# Fitting a minibinder to an NAD-dependent epimerase/dehydratase

A protein surface that mixes oily side chains, charges and exposed backbone poses an awkward chemical problem. Covering the oily parts is favorable, but polar groups that lose their water need new partners. This site, on an NAD-dependent epimerase/dehydratase family protein from Campylobacterales, offers that mixture to a helical minibinder of 85 residues.

Target: MKYNNINFNKKTILITGGAGFIGSNLAFYFQKNFPESKVVVLDCFRSGETFSNGNLKSFGHFKNLLGFNGIIISGDINDKKLLKSLENNYKFDYIFHQAAISDTTAIEQDIMIKTNVNAYEDLLKIAIKHRANMIYASSAATYGDSDRFEVGFEKPNNVYGFSKVMMDNITYEYLKKDLPISIVGLKYFNVYGPKEFFKNKTASMVVQFGHQILKGLTPKLFEGSDKILRDFIYIEDIIQANIKACKPKKSGVYNVGTG

Starting binder: MSPREVVEALLRRIRRLLERFFAAEDEDEQLRIGEQIMDTLNALRSHVKEHLPDDPDMLELAQRVFQVVLQIVIKVLSERIARNR

Folding the sequences together gives this model.
Amino acid sequence: MKYNNINFNKKTILITGGAGFIGSNLAFYFQKNFPESKVVVLDCFRSGETFSNGNLKSFGHFKNLLGFNGIIISGDINDKKLLKSLENNYKFDYIFHQAAISDTTAIEQDIMIKTNVNAYEDLLKIAIKHRANMIYASSAATYGDSDRFEVGFEKPNNVYGFSKVMMDNITYEYLKKDLPISIVGLKYFNVYGPKEFFKNKTASMVVQFGHQILKGLTPKLFEGSDKILRDFIYIEDIIQANIKACKPKKSGVYNVGTG
Amino acid sequence: MSPREVVEALLRRIRRLLERFFAAEDEDEQLRIGEQIMDTLNALRSHVKEHLPDDPDMLELAQRVFQVVLQIVIKVLSERIARNR
């Protein structure tokens, strides 16, 4: 299913975090609907590193890209040499920035800021140079202790939420300029429902369900499939929002995923 | 073992796992070996980052090995899955 009138064929698309849940579904969306698009996936494919709480620093997984025919690059978005290589070897038309540390219980502030904040600004500079529209993952975690879930009323209460507020603030500072690109931040809600279900073998299966449906295949069903189908519908809403954000009426930060 | 001797051991393990990976006749077994390859690649990157952080040649080696072997694992498994449909 196509979510807008843009012809992405012959366009070059960067997806950071492209081995993750959202990023891989975006990659297969383009592969299915626009087979002449050049889709470049960047992911670090986690080294098995953990935070002090024992949780993995990233959920990028090679299995999420089985059947993907585009370009796969392993690397860290903090690697300036890698980013320079991407800048020089490609001319991006769209950048979907999904790479982030998303563990809201992690306390390692330095790696959180490097990954979520500093690398985002580096990617923005590439986007501007290439005239590539930027679509990035913000978060409802920015709202934190706020009693208003409206953009501008954020009260983050953890390091992850603070990092996403900082990304949004960088965006607002850039939008004060007359830019040759659009920038859209998407705040995802309800990432915690079946998300815990996604942290294991079942999470890999839900991503495979999404890939099968995007390929036009009938998903295999198993016990508990109604909960998985609910989560799949949510992922389609996220994908739709990302695709619509490629031609926004106005740059800015928007809420996504209320249902 | 010295940090460089650990790198050599990890590279030998990757080679042995790749030999088994190419020889696997069962899709589930090939996938399991692919997971072991990815775990060993991650161990190589982590080891170099932690114990050889000031050696740019070793950092580049670990990254290049990771990139090449990752591409092989994804390509071979993708082709296996496509044949089995």
């Amino acid at each position: 299913m196509k979510y807008n009138n843009i012809n992405f064929n012959k366009k070059t698309i960067l997806i950071t975090g492209g081995a993750g849940f959202i990023g891989s579904n975006l990659a297969f969306y383009f592969q299915k609907n626009f087979p002449e698009s050049k889709v470049v996936v960047l992911d670090c494919f986690r080294s098995g590193e953990t935070f002090s709480n024992g949780n993995l620093k990233s959920f990028g997984h090679f299995k999420n890209l089985l059947g993907f025919n585009g370009i796969i690059i392993s690397g860290d978005i903090n690697d300036k040499k890698l980013l320079k290589s991407l800048e020089n070897n490609y001319k991006f038309d769209y950048i979907f920035h999904q790479a982030a540390i998303s563990d809201t219980t992690a306390i390692e502030q330095d790696i959180m800021i490097k990954t979520n904040v500093n690398a985002y600004e580096d990617l923005l500079k590439i986007a501007i140079k290439h005239r590539a529209n930027m679509i990035y993952a913000s978060s409802a975690a920015t709202y934190g202790d706020s009693d208003r879930f409206e953009v501008g009323f954020e009260k983050p209460n953890n390091v992850y939420g603070f990092s996403k507020v900082m990304m949004d603030n960088i965006t607002y500072e850039y939008l004060k300029k007359d830019l040759p690109i659009s920038i859209v931040g998407l705040k995802y809600f309800n990432v915690y429902g079946p998300k815990e279900f996604f942290k294991n073998k079942t999470a890999s299966m839900v991503v495979q369900f999404g890939h099968q449906i995007l390929k036009g295949l009938t998903p295999k069903l198993f016990e508990g499939s109604d909960k998985i189908l609910r989560d799949f519908i949510y992922i389609e809403d996220i994908i739709q929002a990302n695709i619509k954000a490629c031609k926004p009426k106005k740059s800015g930060v928007y809420n996504v995923g209320t249902g | 073992m010295s940090p460089r001797e650990v790198v050599e051991a990890l590279l030998r393990r990757i080679r042995r796992l790749l030999e088994r990976f190419f020889a696997a006749e069962d899709e589930d077994e090939q996938l399991r070996i692919g997971e072991q390859i990815m775990d060993t690649l991650n161990a190589l990157r982590s080891h170099v980052k932690e114990h050889l952080p000031d050696d740019p040649d070793m950092l580049e080696l670990a990254q290049r090995v990771f990139q090449v072997v990752l591409q092989i694992v994804i390509k071979v498994l993708s082709e296996r899955i496509a044949r089995n449909r």

Every structure and every change in binding described here is computed, not measured. Mutations are always in the binder, and each mutant is built from and compared with the best design so far.

## 1. Gln67→Asn

Gln67, in the binder's third helix, hydrogen-bonds to the backbone of target Ile72 and Ser74 and to the Ser74 side chain, while resting against Ile73. Is Gln67→Asn a predicted improvement or a regression?

Result: A regression. Asn keeps only the bond to the Ser74 backbone, probably because its shorter side chain cannot span this target strand.

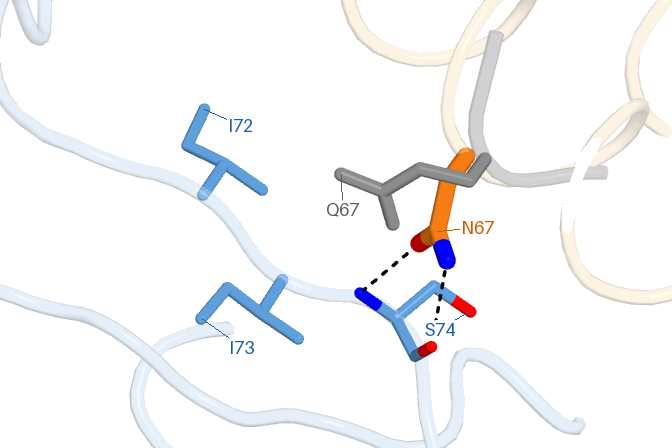
Gln67→Asn beside target Ile72, Ile73 and Ser74, with the old side chain gray, the new one orange and target residues blue. Each close-up shows one of several predicted models, with close polar atoms joined by dashes; the text goes by what most predictions agree on, which may be fewer bonds.

## 2. Leu31→Met/Asn42→Ser

In the second helix, Leu31 lies against target Phe62 and Lys63, while Asn42 grazes target Phe45, Arg46 and Ser47. Would this mutant be a stronger or weaker candidate?

Result: Stronger, the prediction suggests, and both mutations carry forward. Met31 touches target Lys63 and Leu66, while Ser42 makes no lasting contact here. Flexible methionine may fit this patch better, but either change could be responsible.

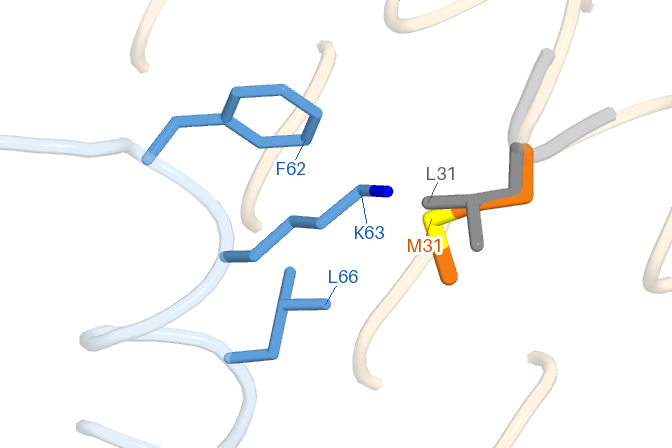
Leu31→Met near target Phe62, Lys63 and Leu66.

## 3. Glu35→Asp/Lys49→Pro

Glu35 leans on target Phe62 and Lys63 and forms a salt bridge with that lysine. Lys49, further along the second helix, has no regular partner. Is this pair likely to hurt binding?

Result: Yes, it is predicted to. Asp keeps the salt bridge but loses the packing. Proline, still out of contact, may also disturb the helix.

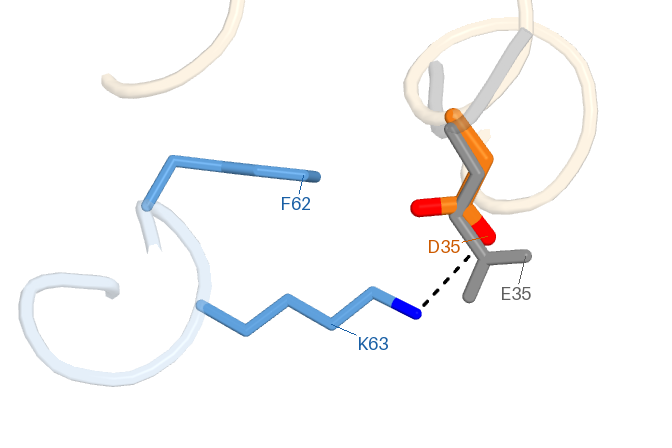
Glu35→Asp near target Phe62 and Lys63.

## 4. Asp26→Glu/Gln63→Asn

Asp26 sits in a loop without a target partner, and Gln63, in the third helix, just brushes target Ser74 and Asp79. Does predicted binding improve or regress?

Result: Neither; it is on par. The new residues make no persistent contacts, and there was apparently little to lose. Neither is kept.

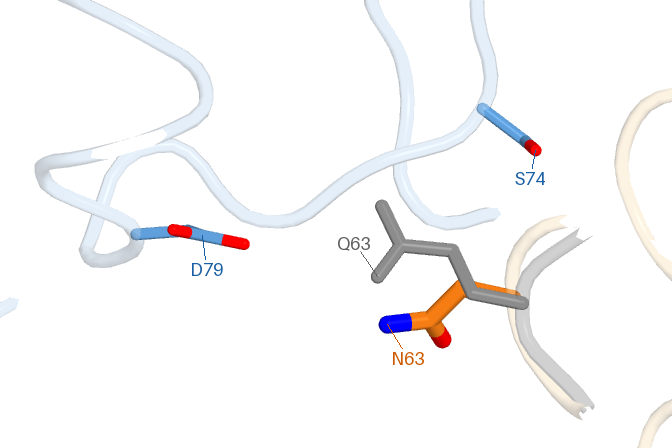
Gln63→Asn near target Ser74 and Asp79.

## 5. Gln71→Asn

Gln71, in the third helix, hydrogen-bonds to the backbone of target Ile72. Would Gln71→Asn make a stronger or weaker candidate?

Result: Stronger, by prediction, so Asn71 joins Met31 and Ser42. The bond persists, while binder Leu77 loses touch with target Phe62. These contacts do not explain the gain, though a shorter amide may give up less freedom in making the same bond.

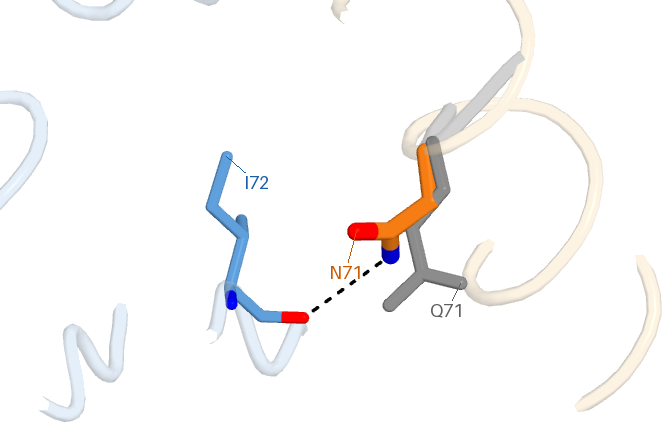
Gln71→Asn beside target Ile72.

## 6. Gln67→Ser/Asn71→Val

Both amides hydrogen-bond to the target strand running from Ile72 to Ser74. Is replacing them likely to harm the interaction?

Result: Yes, the prediction is worse. Ser67 holds only the target's Ser74 backbone, and Val71 touches Ile72 without a hydrogen bond. Leaving that backbone short of partners is the likely cost, though the mutations cannot be separated.

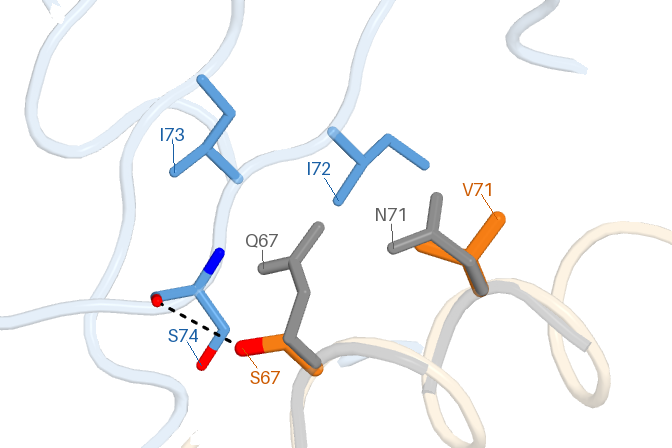
Gln67→Ser/Asn71→Val beside target Ile72, Ile73 and Ser74.

## 7. Gln63→Asn/Ser78→Asp

Gln63 skims target Ser74, while Ser78, late in the third helix, hydrogen-bonds to the backbone of target Gly67. Is this a computed step forward or back?

Result: A step back. Asn63 remains peripheral, and Asp78 keeps the bond and touches target Leu66. Binder Leu77 regains target Phe62, but binder Ile74 and Ile81 lose target Leu65 and Leu66, respectively. The larger, charged Asp may be disturbing its neighbors' fit.

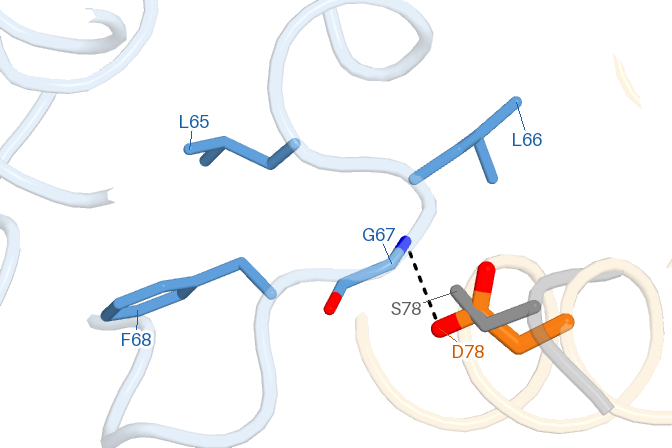
Ser78→Asp beside target Leu65, Leu66, Gly67 and Phe68.

## 8. Ser78→Arg/Ile81→Phe

Ser78 bonds to target Gly67, and Ile81, one turn on, covers target Leu66. Would these larger side chains give a stronger or weaker candidate?

Result: Much weaker, in the prediction. Arg78 lies against target Gly67 and Asn69 and bonds to the Phe68 backbone. Phe81 finds no stable contact, and binder Ile74 loses target Leu65. The added bulk may not fit against this loop.

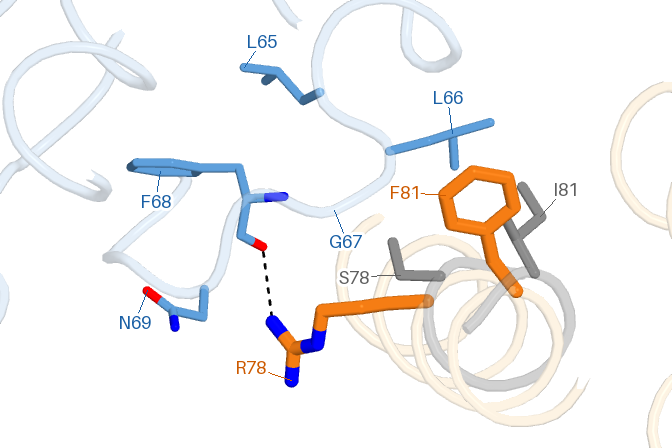
Ser78→Arg/Ile81→Phe near the target stretch from Leu65 to Asn69.

## 9. Gln63→Asn

Gln63 makes only glancing contact with target Ser74. Is shortening it, with nothing else changed, likely to hurt?

Result: No, predicted binding stays about the same, and Gln63 remains. Asn63 has no consistent partner. This points to Asp78 as the problem in mutant 7.

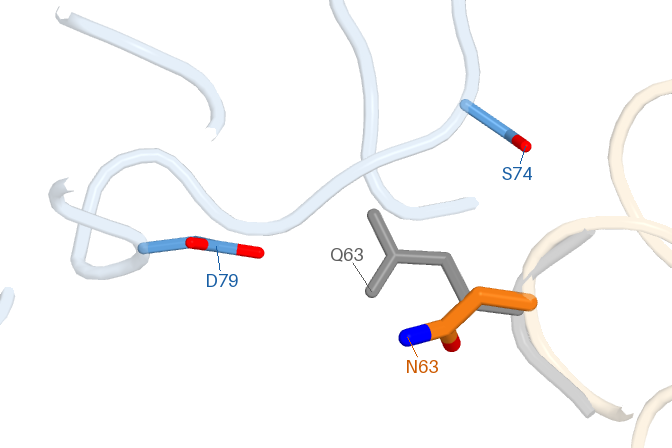
Gln63→Asn near target Ser74 and Asp79.

## 10. Glu60→Asp

Glu60, in the third helix, has no regular contact with the target. Is Glu60→Asp a predicted gain or loss?

Result: Neither, and it is not kept. Asp carries the same charge and also stays clear of the target.

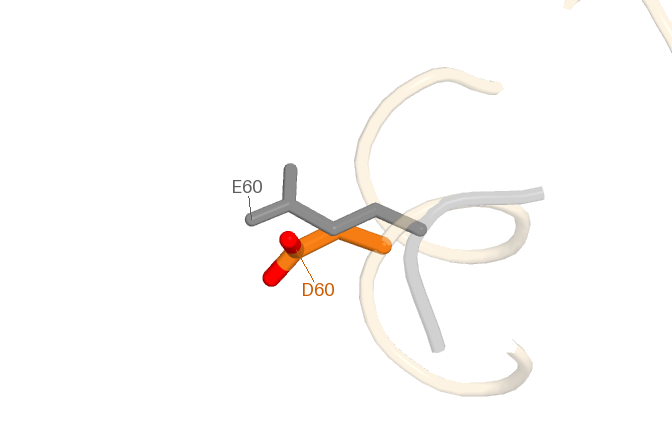
Glu60→Asp, with no target residue close enough to draw.

## 11. Glu35→Gln/Leu77→Val

Glu35 pairs with target Lys63 and leans on Phe62, while Leu77, in the third helix, rests on target Leu66. Is this mutant a stronger or weaker candidate?

Result: Weaker, as modelled. Neutral Gln35 loses the salt bridge and only grazes its former partners. Val77 still reaches target Leu66, and binder Met31 picks up target Phe62. The lost charge is a plausible cause, although the smaller valine may contribute.

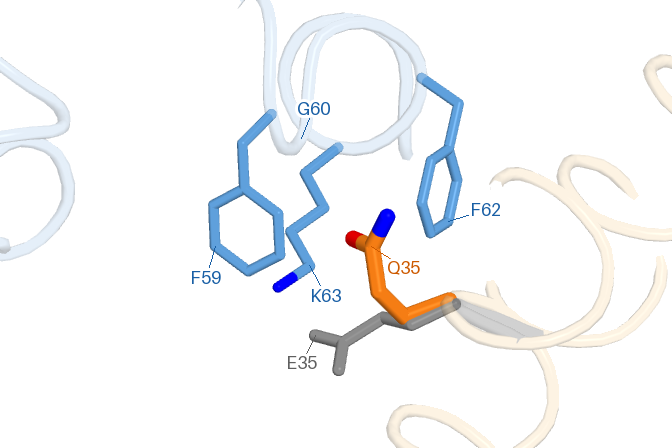
Glu35→Gln near target Phe59, Gly60, Phe62 and Lys63.

## 12. Arg45→Met/Leu77→Gln

Arg45, in the second helix, hydrogen-bonds to the backbone of target Cys44, Phe45 and Arg46. Leu77 touches target Leu66. Is this pair likely to damage binding?

Result: Yes, the predicted loss is large. Met45 cannot donate those bonds and loses its hold on the loop. Gln77 puts a polar amide against oily target Leu66. Either could be costly, even though binder Met31 gains target Phe62.

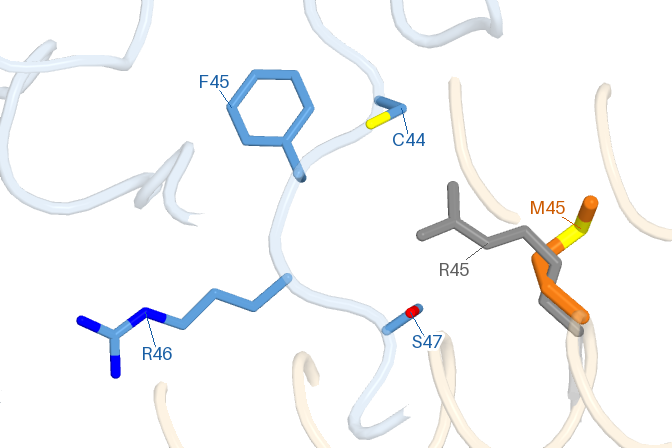
Arg45→Met beside target Cys44, Phe45, Arg46 and Ser47.

## 13. Glu35→Gln/Leu70→Arg

Glu35 supplies the salt bridge to target Lys63, and Leu70, midway along the third helix, sits against target Phe45. Does predicted binding improve or regress?

Result: It regresses sharply. No reliable binding arrangement emerges, so new contacts cannot be read. Gln35 was also in the less damaging mutant 11, which casts suspicion on forcing a charged arginine into a hydrophobic patch.

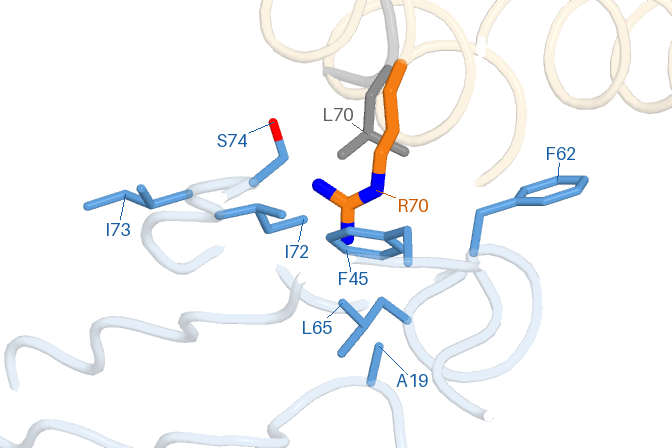
Leu70→Arg laid onto the earlier design's pose, near target Phe45, Phe62, Leu65 and Ile72.

## 14. Phe66→Trp

Phe66, in the third helix, packs against target Phe45 and Ser74. Would Phe66→Trp be a stronger or weaker candidate?

Result: Weaker, according to the prediction. Trp keeps both contacts, but neighboring binder Gln67 loses its bond to the target's Ser74 side chain. The larger ring may crowd it.

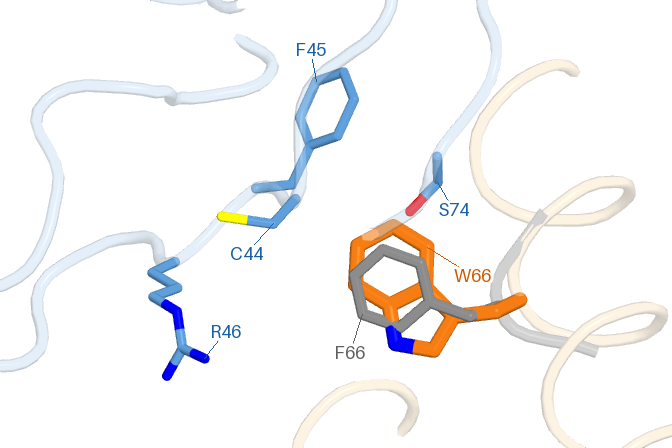
Phe66→Trp near target Cys44, Phe45, Arg46 and Ser74.

## 15. Asn71→Tyr

Asn71 hydrogen-bonds to the backbone of target Ile72. Is Asn71→Tyr likely to hurt the interaction?

Result: Yes, predicted binding is far worse. Tyr makes no sustained target contact. Its long, rigid side chain probably cannot place a polar group where the amide sat.

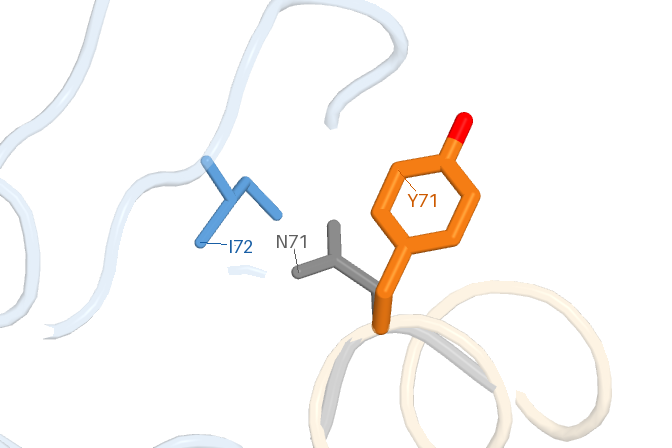
Asn71→Tyr beside target Ile72.

## 16. Ser78→Arg

Ser78 bonds to the backbone of target Gly67. Is Ser78→Arg alone a predicted improvement or a regression?

Result: A large regression. Arg again touches target Gly67 and Asn69 and bonds to the Phe68 backbone, while binder Ile74 loses target Leu65. The damage therefore does not require Phe81. Asp78 accompanied the same lost contact, suggesting that larger, charged residues here disrupt nearby packing.

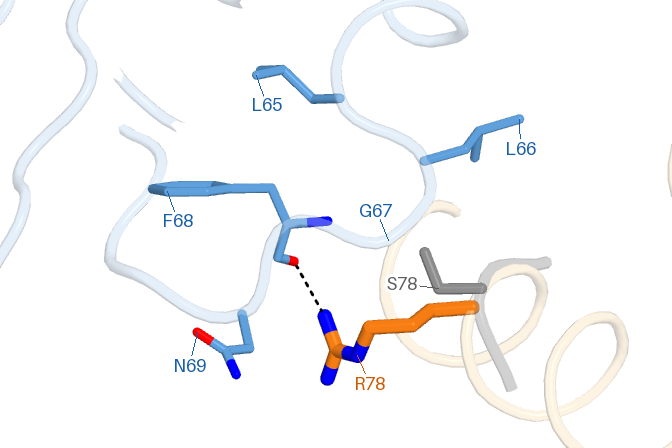
Ser78→Arg near the target stretch from Leu65 to Asn69.

## 17. Phe66→His/Gln67→Asn

Phe66 rests on target Phe45 and Ser74, and Gln67 bonds along the target strand from Ile72 to Ser74. Would changing both give a stronger or weaker candidate?

Result: Neither; it is predicted to be equivalent and is not kept. His66 stays against target Phe45 and hydrogen-bonds to Ser74, while Asn67 touches Ser74 and bonds to its backbone. Asn67 alone was worse in an earlier design, so histidine may be compensating for its short reach.

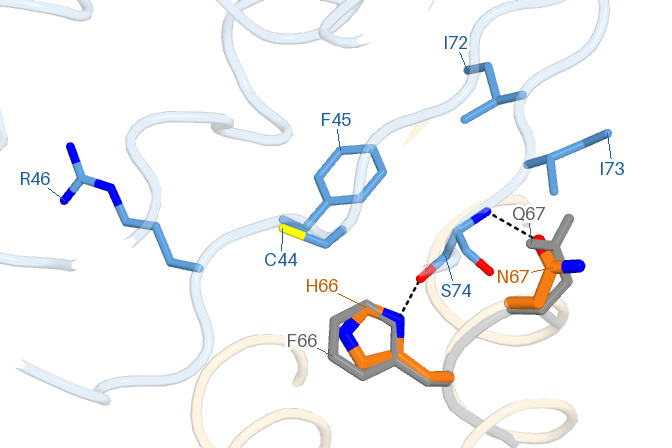
Phe66→His/Gln67→Asn near target Phe45, Ile72, Ile73 and Ser74.

## The final design

The best design overall is mutant 5, carrying Leu31→Met/Asn42→Ser/Gln71→Asn. It is predicted to bind better than the starting design, with a confidently modelled interface.

Final binder: MSPREVVEALLRRIRRLLERFFAAEDEDEQMRIGEQIMDTLSALRSHVKEHLPDDPDMLELAQRVFQVVLNIVIKVLSERIARNR

In this model, binder Ser42 and Ser46 also bond to the backbone of target Arg46 and Ser47, respectively, and binder Lys49 forms a salt bridge with target Glu49.

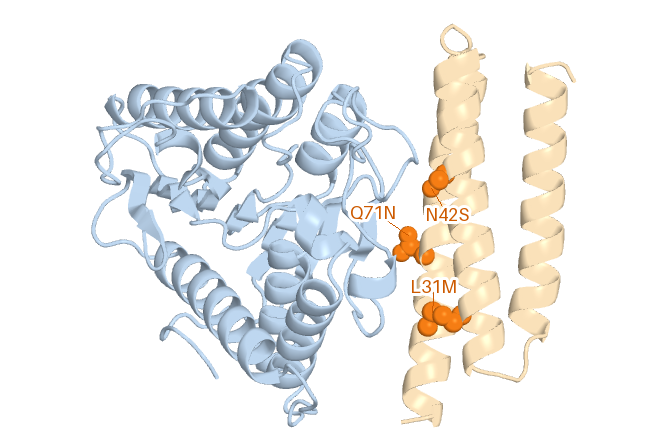
The final complex, with the target pale blue, the binder pale orange and side chains that differ from the start as orange spheres.

## What this target wants

The predictions favor hydrophobic cover for the target's oily side chains. Binder Phe66 and Leu70 cover target Phe45; binder Met38, Val73 and Ile74 meet target Phe62; and binder Met31, Leu77 and Ile81 meet target Leu66. Several of these were never varied alone, so their roles are read mainly from the structure.

Around that core, the predictions favor polar groups with the right reach: binder Arg45 for the target loop at Cys44 to Arg46, Gln67 and the shorter Asn71 for the strand at Ile72 to Ser74, a small Ser78 for target Gly67, and Glu35 for target Lys63. Histidine at binder position 66 with asparagine at 67 is a comparable alternative, and positions 26, 60 and 63 tolerate conservative swaps.

The predictions disfavor bulky replacements at binder positions 66, 71 and 78, and shortening Gln67 on its own. On evidence from paired mutations, they also argue against charge at 70 or 78 and against giving up Arg45 or Glu35.